Q: What surface does the binder cover? The target is the DUF4178 domain-containing protein from Salacisavirus pssm2, possibly just one domain of it, and the design is an 85-residue minibinder.
Target sequence: MGTRSRIGLQLEGQIISVYHHWDGYPEWLGVTLNKKFNTREKVEELIDGGDMSSCDSEYGWDYNYINGDEVKREVSAPTYYSERGEDCPPKISESITEYLDQTERTDGEYAYLFDNGEWTCYEIGQYKHGGVKGKILDIPAEFPARMAF
Starting binder: MTPEERRALLLRALEILREEFPDFRPEINDDGSVDIYIDDGPAPPPPARLGPDATVEQLLDVIYAYSPYQANELIARVKERLAAQ

Structure prediction before any mutation:
């Protein structure tokens, strides 16, 4: 249910980060980050777009399906709120503690941090029984299977 | 599956979507098309539209584009409701 998160990049002394709205669970967003946004240059490009709906969507925010003929995007790409006319630039935090607090204030349940070529997933825990703010969670290797009828 | 059976399955899925998935609010139009209003952060997208002959799989594709987790949950709930009949 509702799985907001933030995606951050470690700078010298500061963290630059953006909001990510959908399915911020490690088994979805974490896997996506490890597979597709796994170099500093890719992470810089991802974050530079600002706050986002999702970072890997085939349909995007302007998805429209009429008579079954709607067309997917040619490739999966991030869907940014700036594409919807909202100026949502990245934010700065001065420490990991501030980054986790910032994530909590935007209703994020997970905070992701790219540092030294690796992603780390931090639990915020504010909506989870027994949650521990700052607990490091494992990121799985693969996505869950899509169910079908 | 006949077109009628496909439509009935879609309508069942929309009923469950409306009742149990507050991020997605379907509205069925007079011509049988469906607008899906999506609660998506600070800047919602335009509603997604399904044509009057759309399938449950097309509905699931719309949900999956935003939340794969909720798409899987929806299909599980639809199957559960059908088994209870």
């Amino acid at each position: 249910m509702g799985t907001r998160s933030r995606i951050g990049l470690q700078l010298e002394g500061q963290i630059i980060s953006v909001y990510h709205h959908w399915d911020g669970y490690p088994e979805w967003l974490g896997v996506t980050l490890n597979k597709k946004f796994n170099t500093r240059e890719k992470v810089e490009e991802l974050i530079d777009g600002g706050d986002m709906s999702s970072c890997d969507s085939e349909y995007g925010w302007d998805y429209n399906y009429i008579n079954g003929d709607e067309v997917k995007r040619e490739v999966s790409a991030p869907t940014y709120y700036s594409e919807r006319g909202e100026d949502c630039p990245p934010k700065i935090s001065e420490s990991i503690t501030e980054y986790l607090d910032q994530t909590e204030r935007t209703d994020g349940e997970y905070a992701y941090l790219f540092d030294n070529g690796e992603w780390t997933c931090y639990e915020i825990g504010q909506y989870k029984h027994g949650g521990v703010k700052g607990k490091i969670l494992d990121i799985p290797a693969e996505f869950p299977a899509r169910m079908a009828f | 599956m006949t077109p009628e059976e496909r439509r009935a399955l879609l309508l069942r899925a929309l009923e469950i979507l409306r009742e149990e998935f507050p991020d997605f609010r379907p509205e069925i139009n007079d011509d049988g098309s469906v607008d899906i209003y999506i609660d998506d952060g600070p800047a919602p997208p335009p509603p997604a539209r399904l044509g009057p002959d759309a399938t449950v799989e097309q509905l699931l594709d719309v949900i999956y584009a935003y939340s794969p987790y909720q798409a899987n949950e929806l299909i599980a709930r639809v199957k559960e409701r059908l088994a209870a009949q």

A: Mostly loops. It covers the target's Trp22 region, the aromatic stretch from Tyr59 to Tyr65, helical Tyr81 and Arg84, and the tail from Arg146 to Phe149. All structures and binding outcomes here are computer predictions, not measurements. Each mutant is built on the reference, the best binder so far.

Q: Are Leu50 to Tyr and Lys79 to Arg, together, gain-of-affinity replacements?

A: No, predicted affinity falls sharply. Strand residue Leu50 rests on target Tyr65, while helical Lys79 touches target Phe149 and hydrogen-bonds to the Ala148 backbone. The mutant has no reliable pose, so neither larger side chain can be singled out.

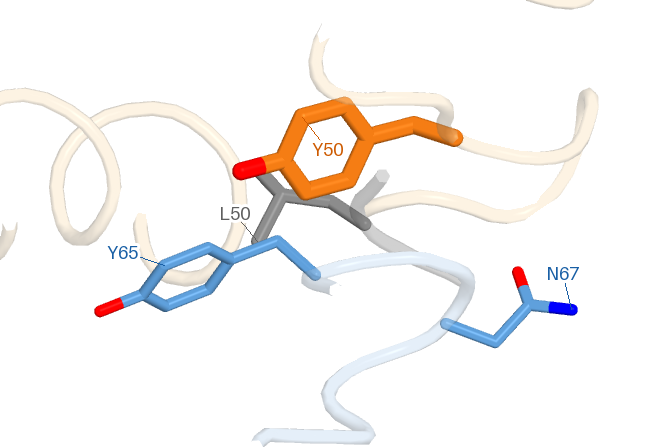
Leu50 to Tyr near Tyr65 and Asn67, with the old side chain gray, the new one orange and target residues blue. Only one of the repeated predictions is pictured each time, with dashes for its possible hydrogen bonds; the description keeps to bonds found in a majority of the models.

Q: Is Ile75 to Met an upgrade over the reference?

A: No, it is predicted to be a sideways move. From the binder's third helix, both side chains lie against target Met147, Ala148 and Phe149, suggesting that either hydrophobic shape serves. Ile75 stays.

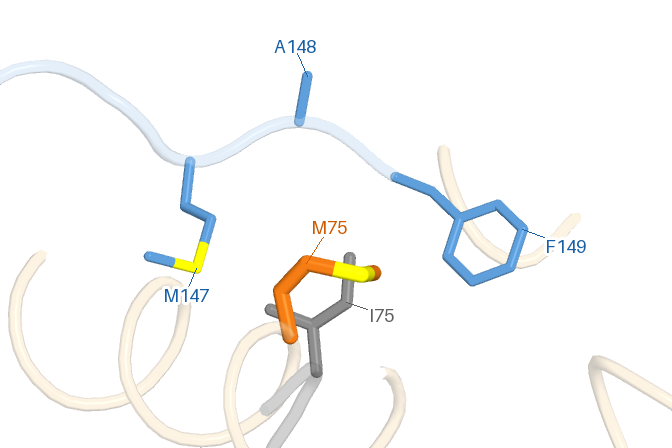
Ile75 to Met beside target Met147, Ala148 and Phe149.

Q: Which binds more tightly, the Tyr66 to Pro mutant or the reference?

A: The reference, by prediction. Tyr66, ending the second helix, touches target Trp22 and hydrogen-bonds to the Trp61 backbone. Proline touches both but cannot make that bond. The binder shifts, losing contacts with target Arg146 and Phe149.

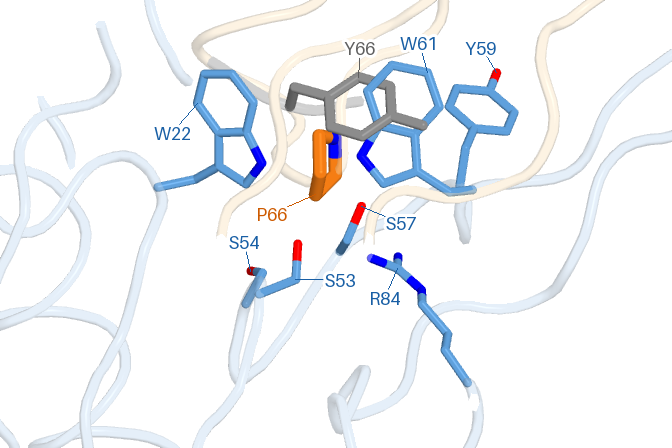
Tyr66 to Pro near target Trp22, Tyr59 and Trp61.

Q: Does the mutant with Ala43 to Val and Ile75 to Glu bind more tightly?

A: No, predicted binding is weaker. Valine keeps alanine's loop contacts with target Tyr81, Arg84 and Glu86, but glutamate finds no stable partner and the binder shifts. A charge probably suits the hydrophobic tail poorly, though this pair cannot establish that.

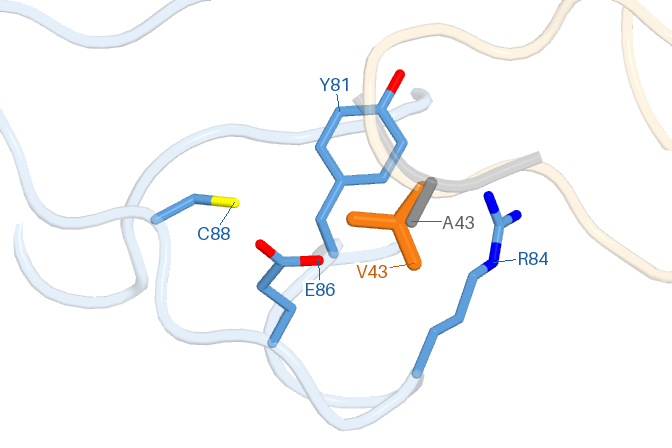
Ala43 to Val near target Tyr81, Arg84 and Glu86.

Q: Would Asp61 to Lys with Val62 to Ala help or hurt?

A: Hurt badly, the model predicts. In the second helix, Asp61 forms a salt bridge with target Arg146, and Val62 touches target Tyr63. No dependable pose remains. Charge reversal and lost packing are both plausible causes.

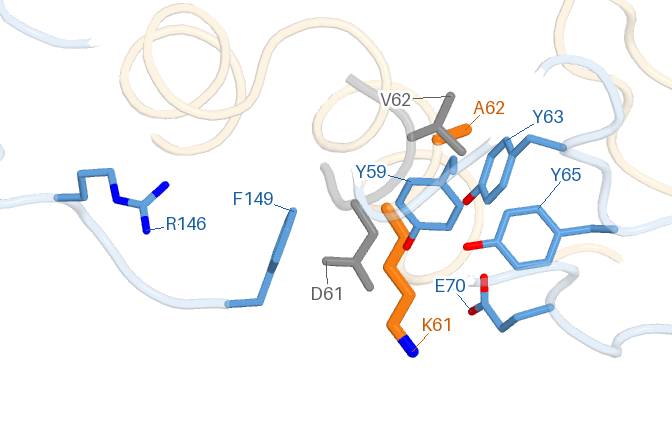
Asp61 to Lys and Val62 to Ala near target Tyr63 and Arg146.

Q: How does Gly41 to Glu look for binding?

A: Very poor, with predicted binding deteriorating steeply. Loop residue Gly41 hydrogen-bonds through its backbone to target His21. With glutamate there, the model cannot place the binder with confidence.

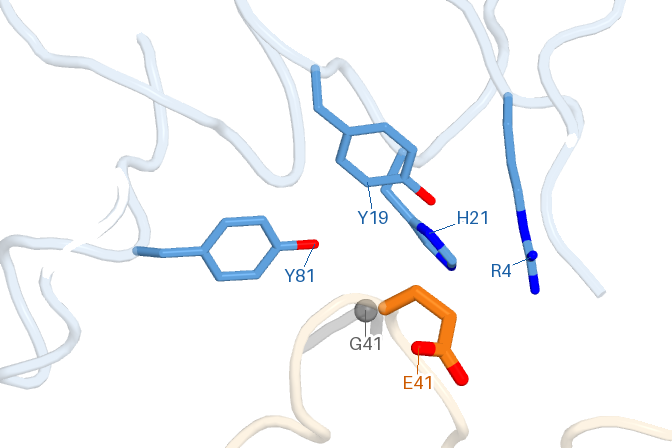
Gly41 to Glu near target Tyr19, His21 and Tyr81.

Q: Is Gly41 to Ser a gain-of-affinity replacement?

A: No, it greatly reduces predicted affinity, again leaving no trustworthy pose. Since small, neutral serine fares like glutamate, the loop probably needs glycine's backbone freedom or its lack of a side chain.

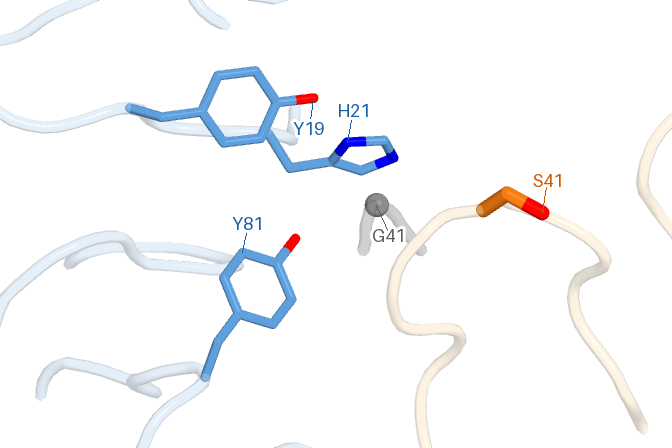
Gly41 to Ser, overlaid on the reference pose near target His21 and Tyr81.

Q: Is Arg49 to Gly with Gln58 to Thr an upgrade?

A: No, the computed result is about level, so neither is kept. Arg49 pairs its strand backbone with target Tyr65, whereas glycine only grazes that strand. Helical position 58 is marginal before and after. A new contact between binder Tyr66 and target Tyr63 may compensate.

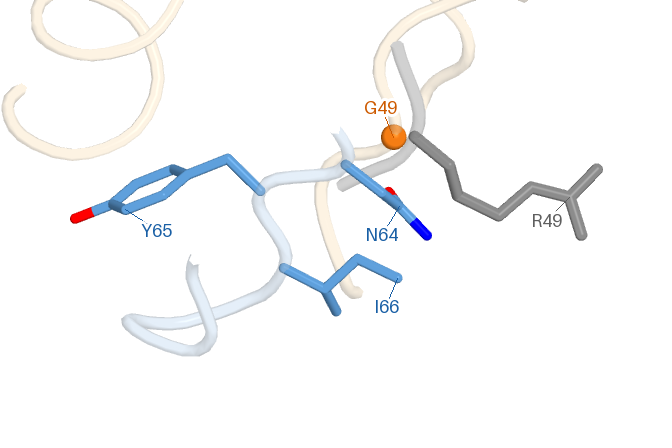
Arg49 to Gly beside target Asn64, Tyr65 and Ile66.

Q: Which is the tighter binder, the Asp40 to Lys mutant or the reference?

A: The reference, by a wide predicted margin. Loop residue Asp40 hydrogen-bonds to target Trp22, Ser53 and Tyr81 and forms a salt bridge with Arg84. Lysine gives no convincing pose, presumably because a long, positive side chain cannot replace that compact acceptor.

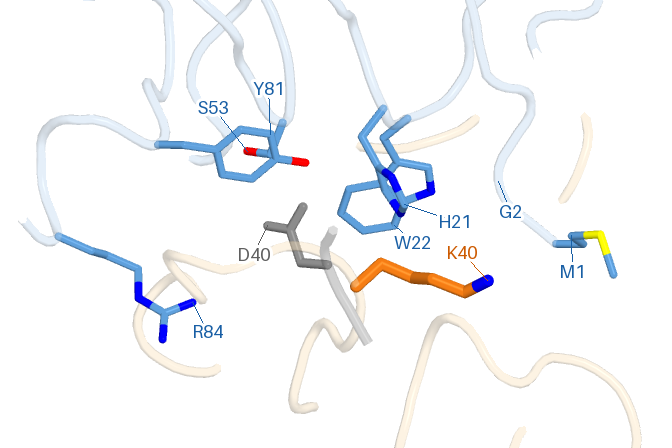
Asp40 to Lys among target Trp22, Ser53, Tyr81 and Arg84.

Q: Does the Pro45 to Arg mutant bind more tightly than the reference?

A: Yes, it is predicted to, and it becomes the reference. Loop proline rests on target Trp61 and Arg84, while arginine brings a like charge near Arg84, which hardly explains a gain. Elsewhere, binder Asp23 acquires a salt bridge with target Arg4, so the benefit may be indirect.

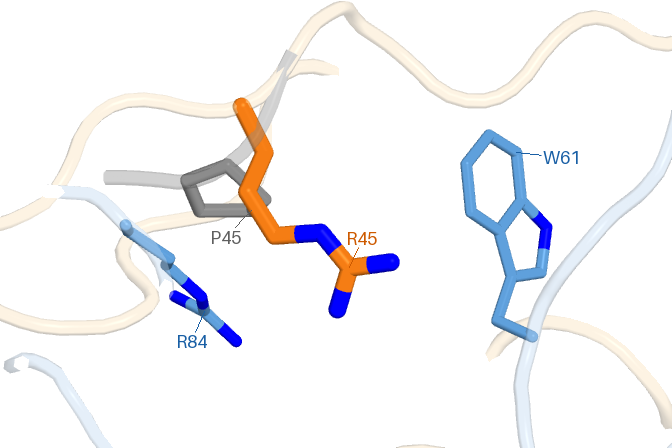
Pro45 to Arg near target Trp61 and Arg84.

Q: Would Tyr64 to Arg with Ile75 to Ala help or hurt?

A: Hurt considerably, in the prediction. Helical Tyr64 lies against target Arg146, and arginine keeps that contact but adds a like charge. Alanine gives up most of isoleucine's hold on the target's tail, and the binder shifts. Either change could be responsible.

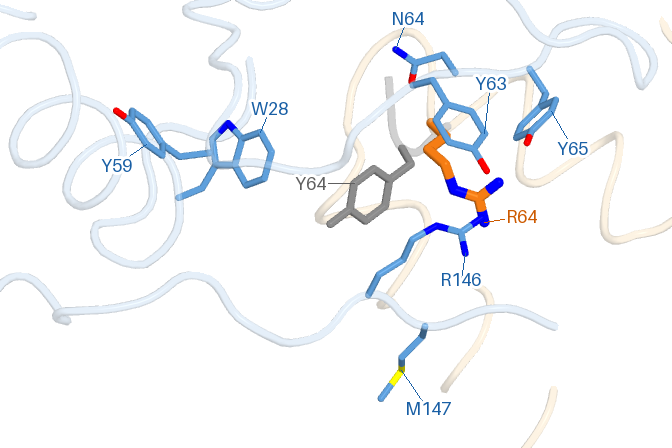
Tyr64 to Arg near target Trp28, Arg146 and Met147.

Q: How does Asp23 to Gln with Glu57 to Asp look?

A: Poor, with a large predicted loss. Binder Asp23, in a loop, bridges to target Arg4, hydrogen-bonds to the Gly2 backbone and touches Trp22. Helical Glu57 only brushes the target's tail. No reliable pose emerges, and the lost charge at 23 is the likelier, though unproven, cause.

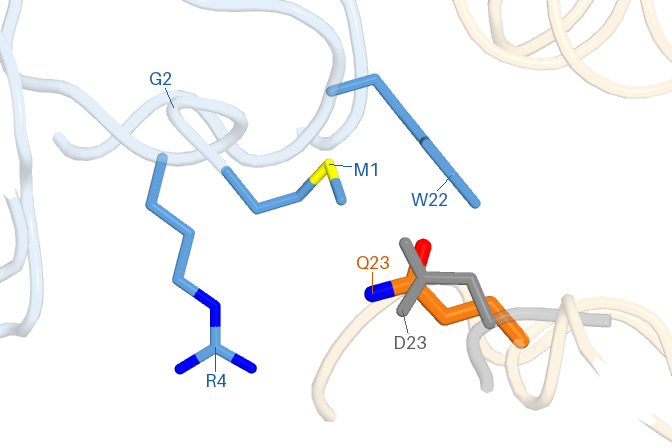
Asp23 to Gln near target Gly2, Arg4 and Trp22.

Q: Are Ala43 to Lys and Ala65 to Arg, together, gain-of-affinity replacements?

A: Yes, predicted affinity improves greatly, and both enter the reference. Lys43 keeps alanine's backbone bond to target Arg84, adds a side-chain bond to that residue's backbone and touches Glu86. Helical Arg65 retains alanine's contact with target Tyr59, hydrogen-bonds to it and forms a salt bridge with Glu70, despite nearby Lys72. Both long side chains reach new polar partners, so the credit cannot be divided.

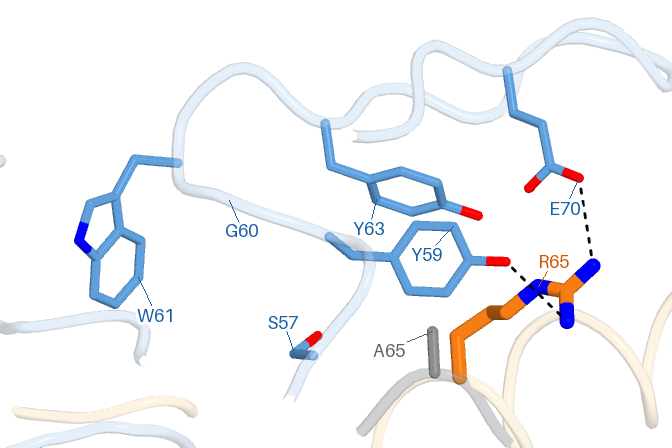
Ala65 to Arg near target Tyr59, Trp61 and Glu70.

Q: Is Asp39 to Glu an upgrade?

A: No, it is a predicted downgrade. Both loop residues bond through their backbone to target His21. However, binder Arg45 leaves target Gly60 and Trp61, which it contacts in the current reference, and binder Arg49 loses its pairing with target Tyr65. The longer side chain may disturb the loop.

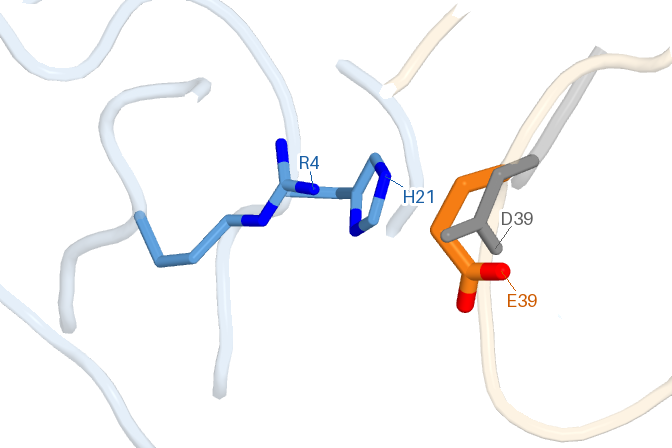
Asp39 to Glu near target Arg4 and His21.

Q: Which binds more tightly, the reference or the mutant with Lys43 to Arg and Asn72 to His?

A: The reference is predicted to, by far. Arg43 gains a salt bridge with target Glu86 but sits near positive Arg84. Helical His72 keeps asparagine's bonds to the target's Ala145 and Met147 backbone and also touches Trp28. These local contacts do not explain the drop, though binder Arg45 again leaves target Gly60 and Trp61.

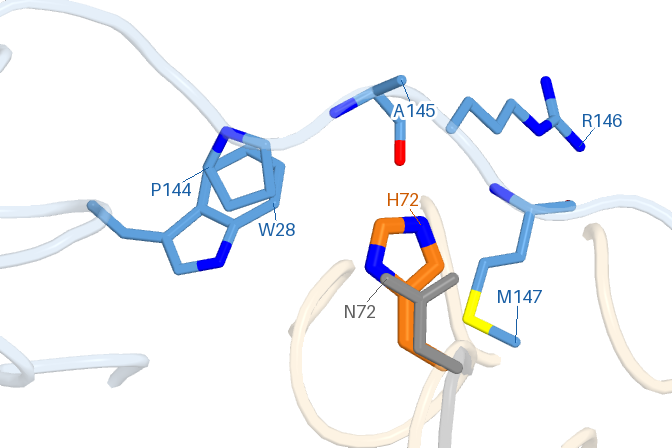
Asn72 to His near target Trp28, Ala145 and Met147.

Q: Does the Ser67 to Asn mutant bind more tightly?

A: No, modelled binding is much weaker. Ser67, between two binder helices, touches target Trp22 and hydrogen-bonds to target Asp23. Asparagine yields no credible pose, which suggests there is little spare room.

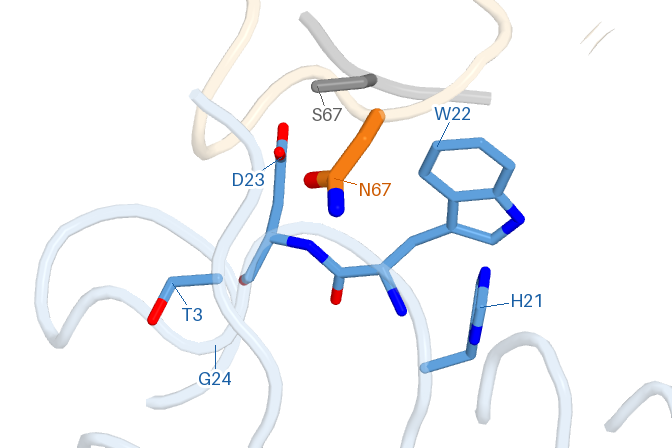
Ser67 to Asn, overlaid on the reference pose near target Trp22 and Asp23.

Q: Would Lys43 to Asn help or hurt?

A: It is expected to hurt a great deal. Asparagine hydrogen-bonds to target Glu86 but loses lysine's bonds to Arg84, and the binder's strand pairing with target Tyr65 and Asn67 disappears. Lysine's reach may help seat this loop.

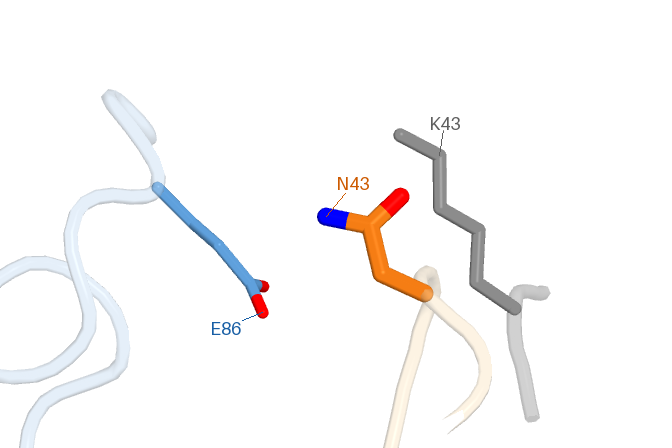
Lys43 to Asn beside target Glu86.

Q: How does Pro22 to Leu look for binding?

A: Poor, as predicted binding declines. Both loop residues touch target Met1, so the direct contact explains little. The distant strand pairing with target Tyr65 and Asn67 is lost, perhaps because proline's rigidity helps position the binder.

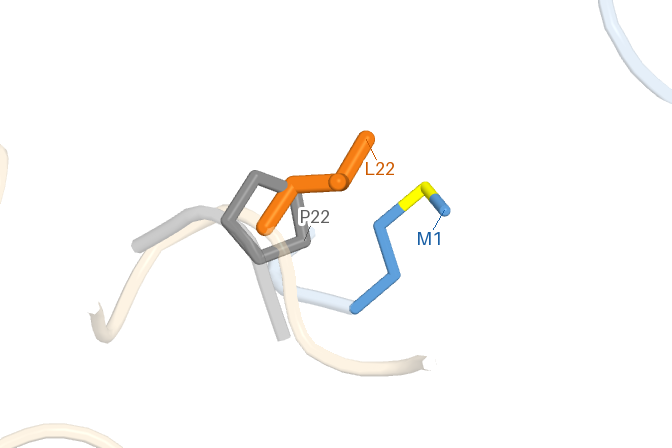
Pro22 to Leu beside target Met1.

Q: Is Tyr64 to Glu a gain-of-affinity replacement?

A: No, computed affinity drops steeply. Glutamate still lies against target Arg146 and adds a salt bridge, but binder Lys43 and Arg45 lose contacts elsewhere. Both charged replacements here appear in much weaker designs, suggesting that an aromatic ring suits this spot better than either charge.

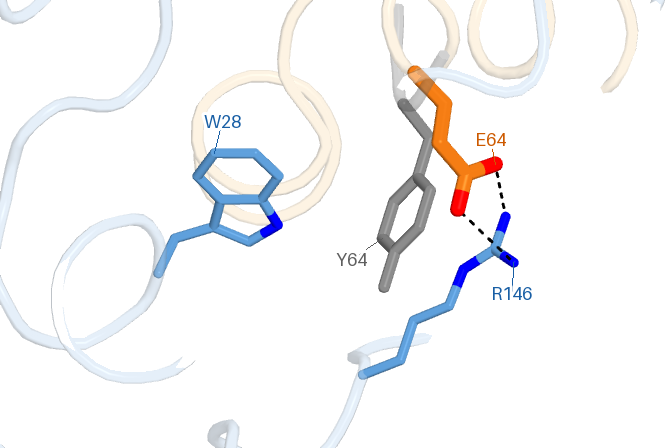
Tyr64 to Glu near target Trp28 and Arg146.

Q: Which design comes out best overall?

A: The one carrying Pro45 to Arg, Ala43 to Lys and Ala65 to Arg. It is predicted to bind far better than the start, with a confidently modelled interface.
Final binder: MTPEERRALLLRALEILREEFPDFRPEINDDGSVDIYIDDGPKPRPPARLGPDATVEQLLDVIYRYSPYQANELIARVKERLAAQ

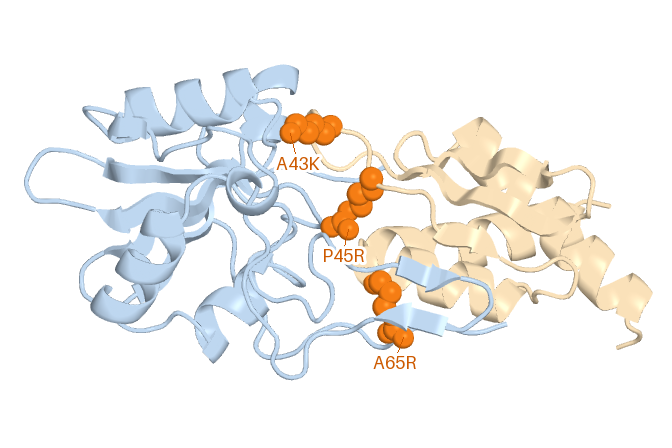
The final complex, with the target pale blue, the binder pale orange and the changed side chains as orange spheres.

Q: What does this target want from a binder?

A: Around target Trp22, the predictions favor a compact acid at binder position 40, Asp39 and Gly41 flanking it, small Ser67 and aromatic Tyr66. Binder Pro22 appears worth keeping, as probably is Asp23 opposite target Arg4.

They also favor long, positive side chains at particular sites: binder Lys43 by target Arg84 and Glu86, Arg45 by Gly60 and Trp61, and Arg65 by Tyr59 and Glu70. Along the target's tail, they favor aromatic Tyr64, hydrophobic isoleucine or methionine at 75 and, less certainly, acidic Asp61.

The changes to avoid, on these predictions, are a side chain at binder position 41, a positive charge at 40, proline at 66, extra bulk at 67 and charge at 64. A new salt bridge is no assurance of better predicted binding when contacts elsewhere give way.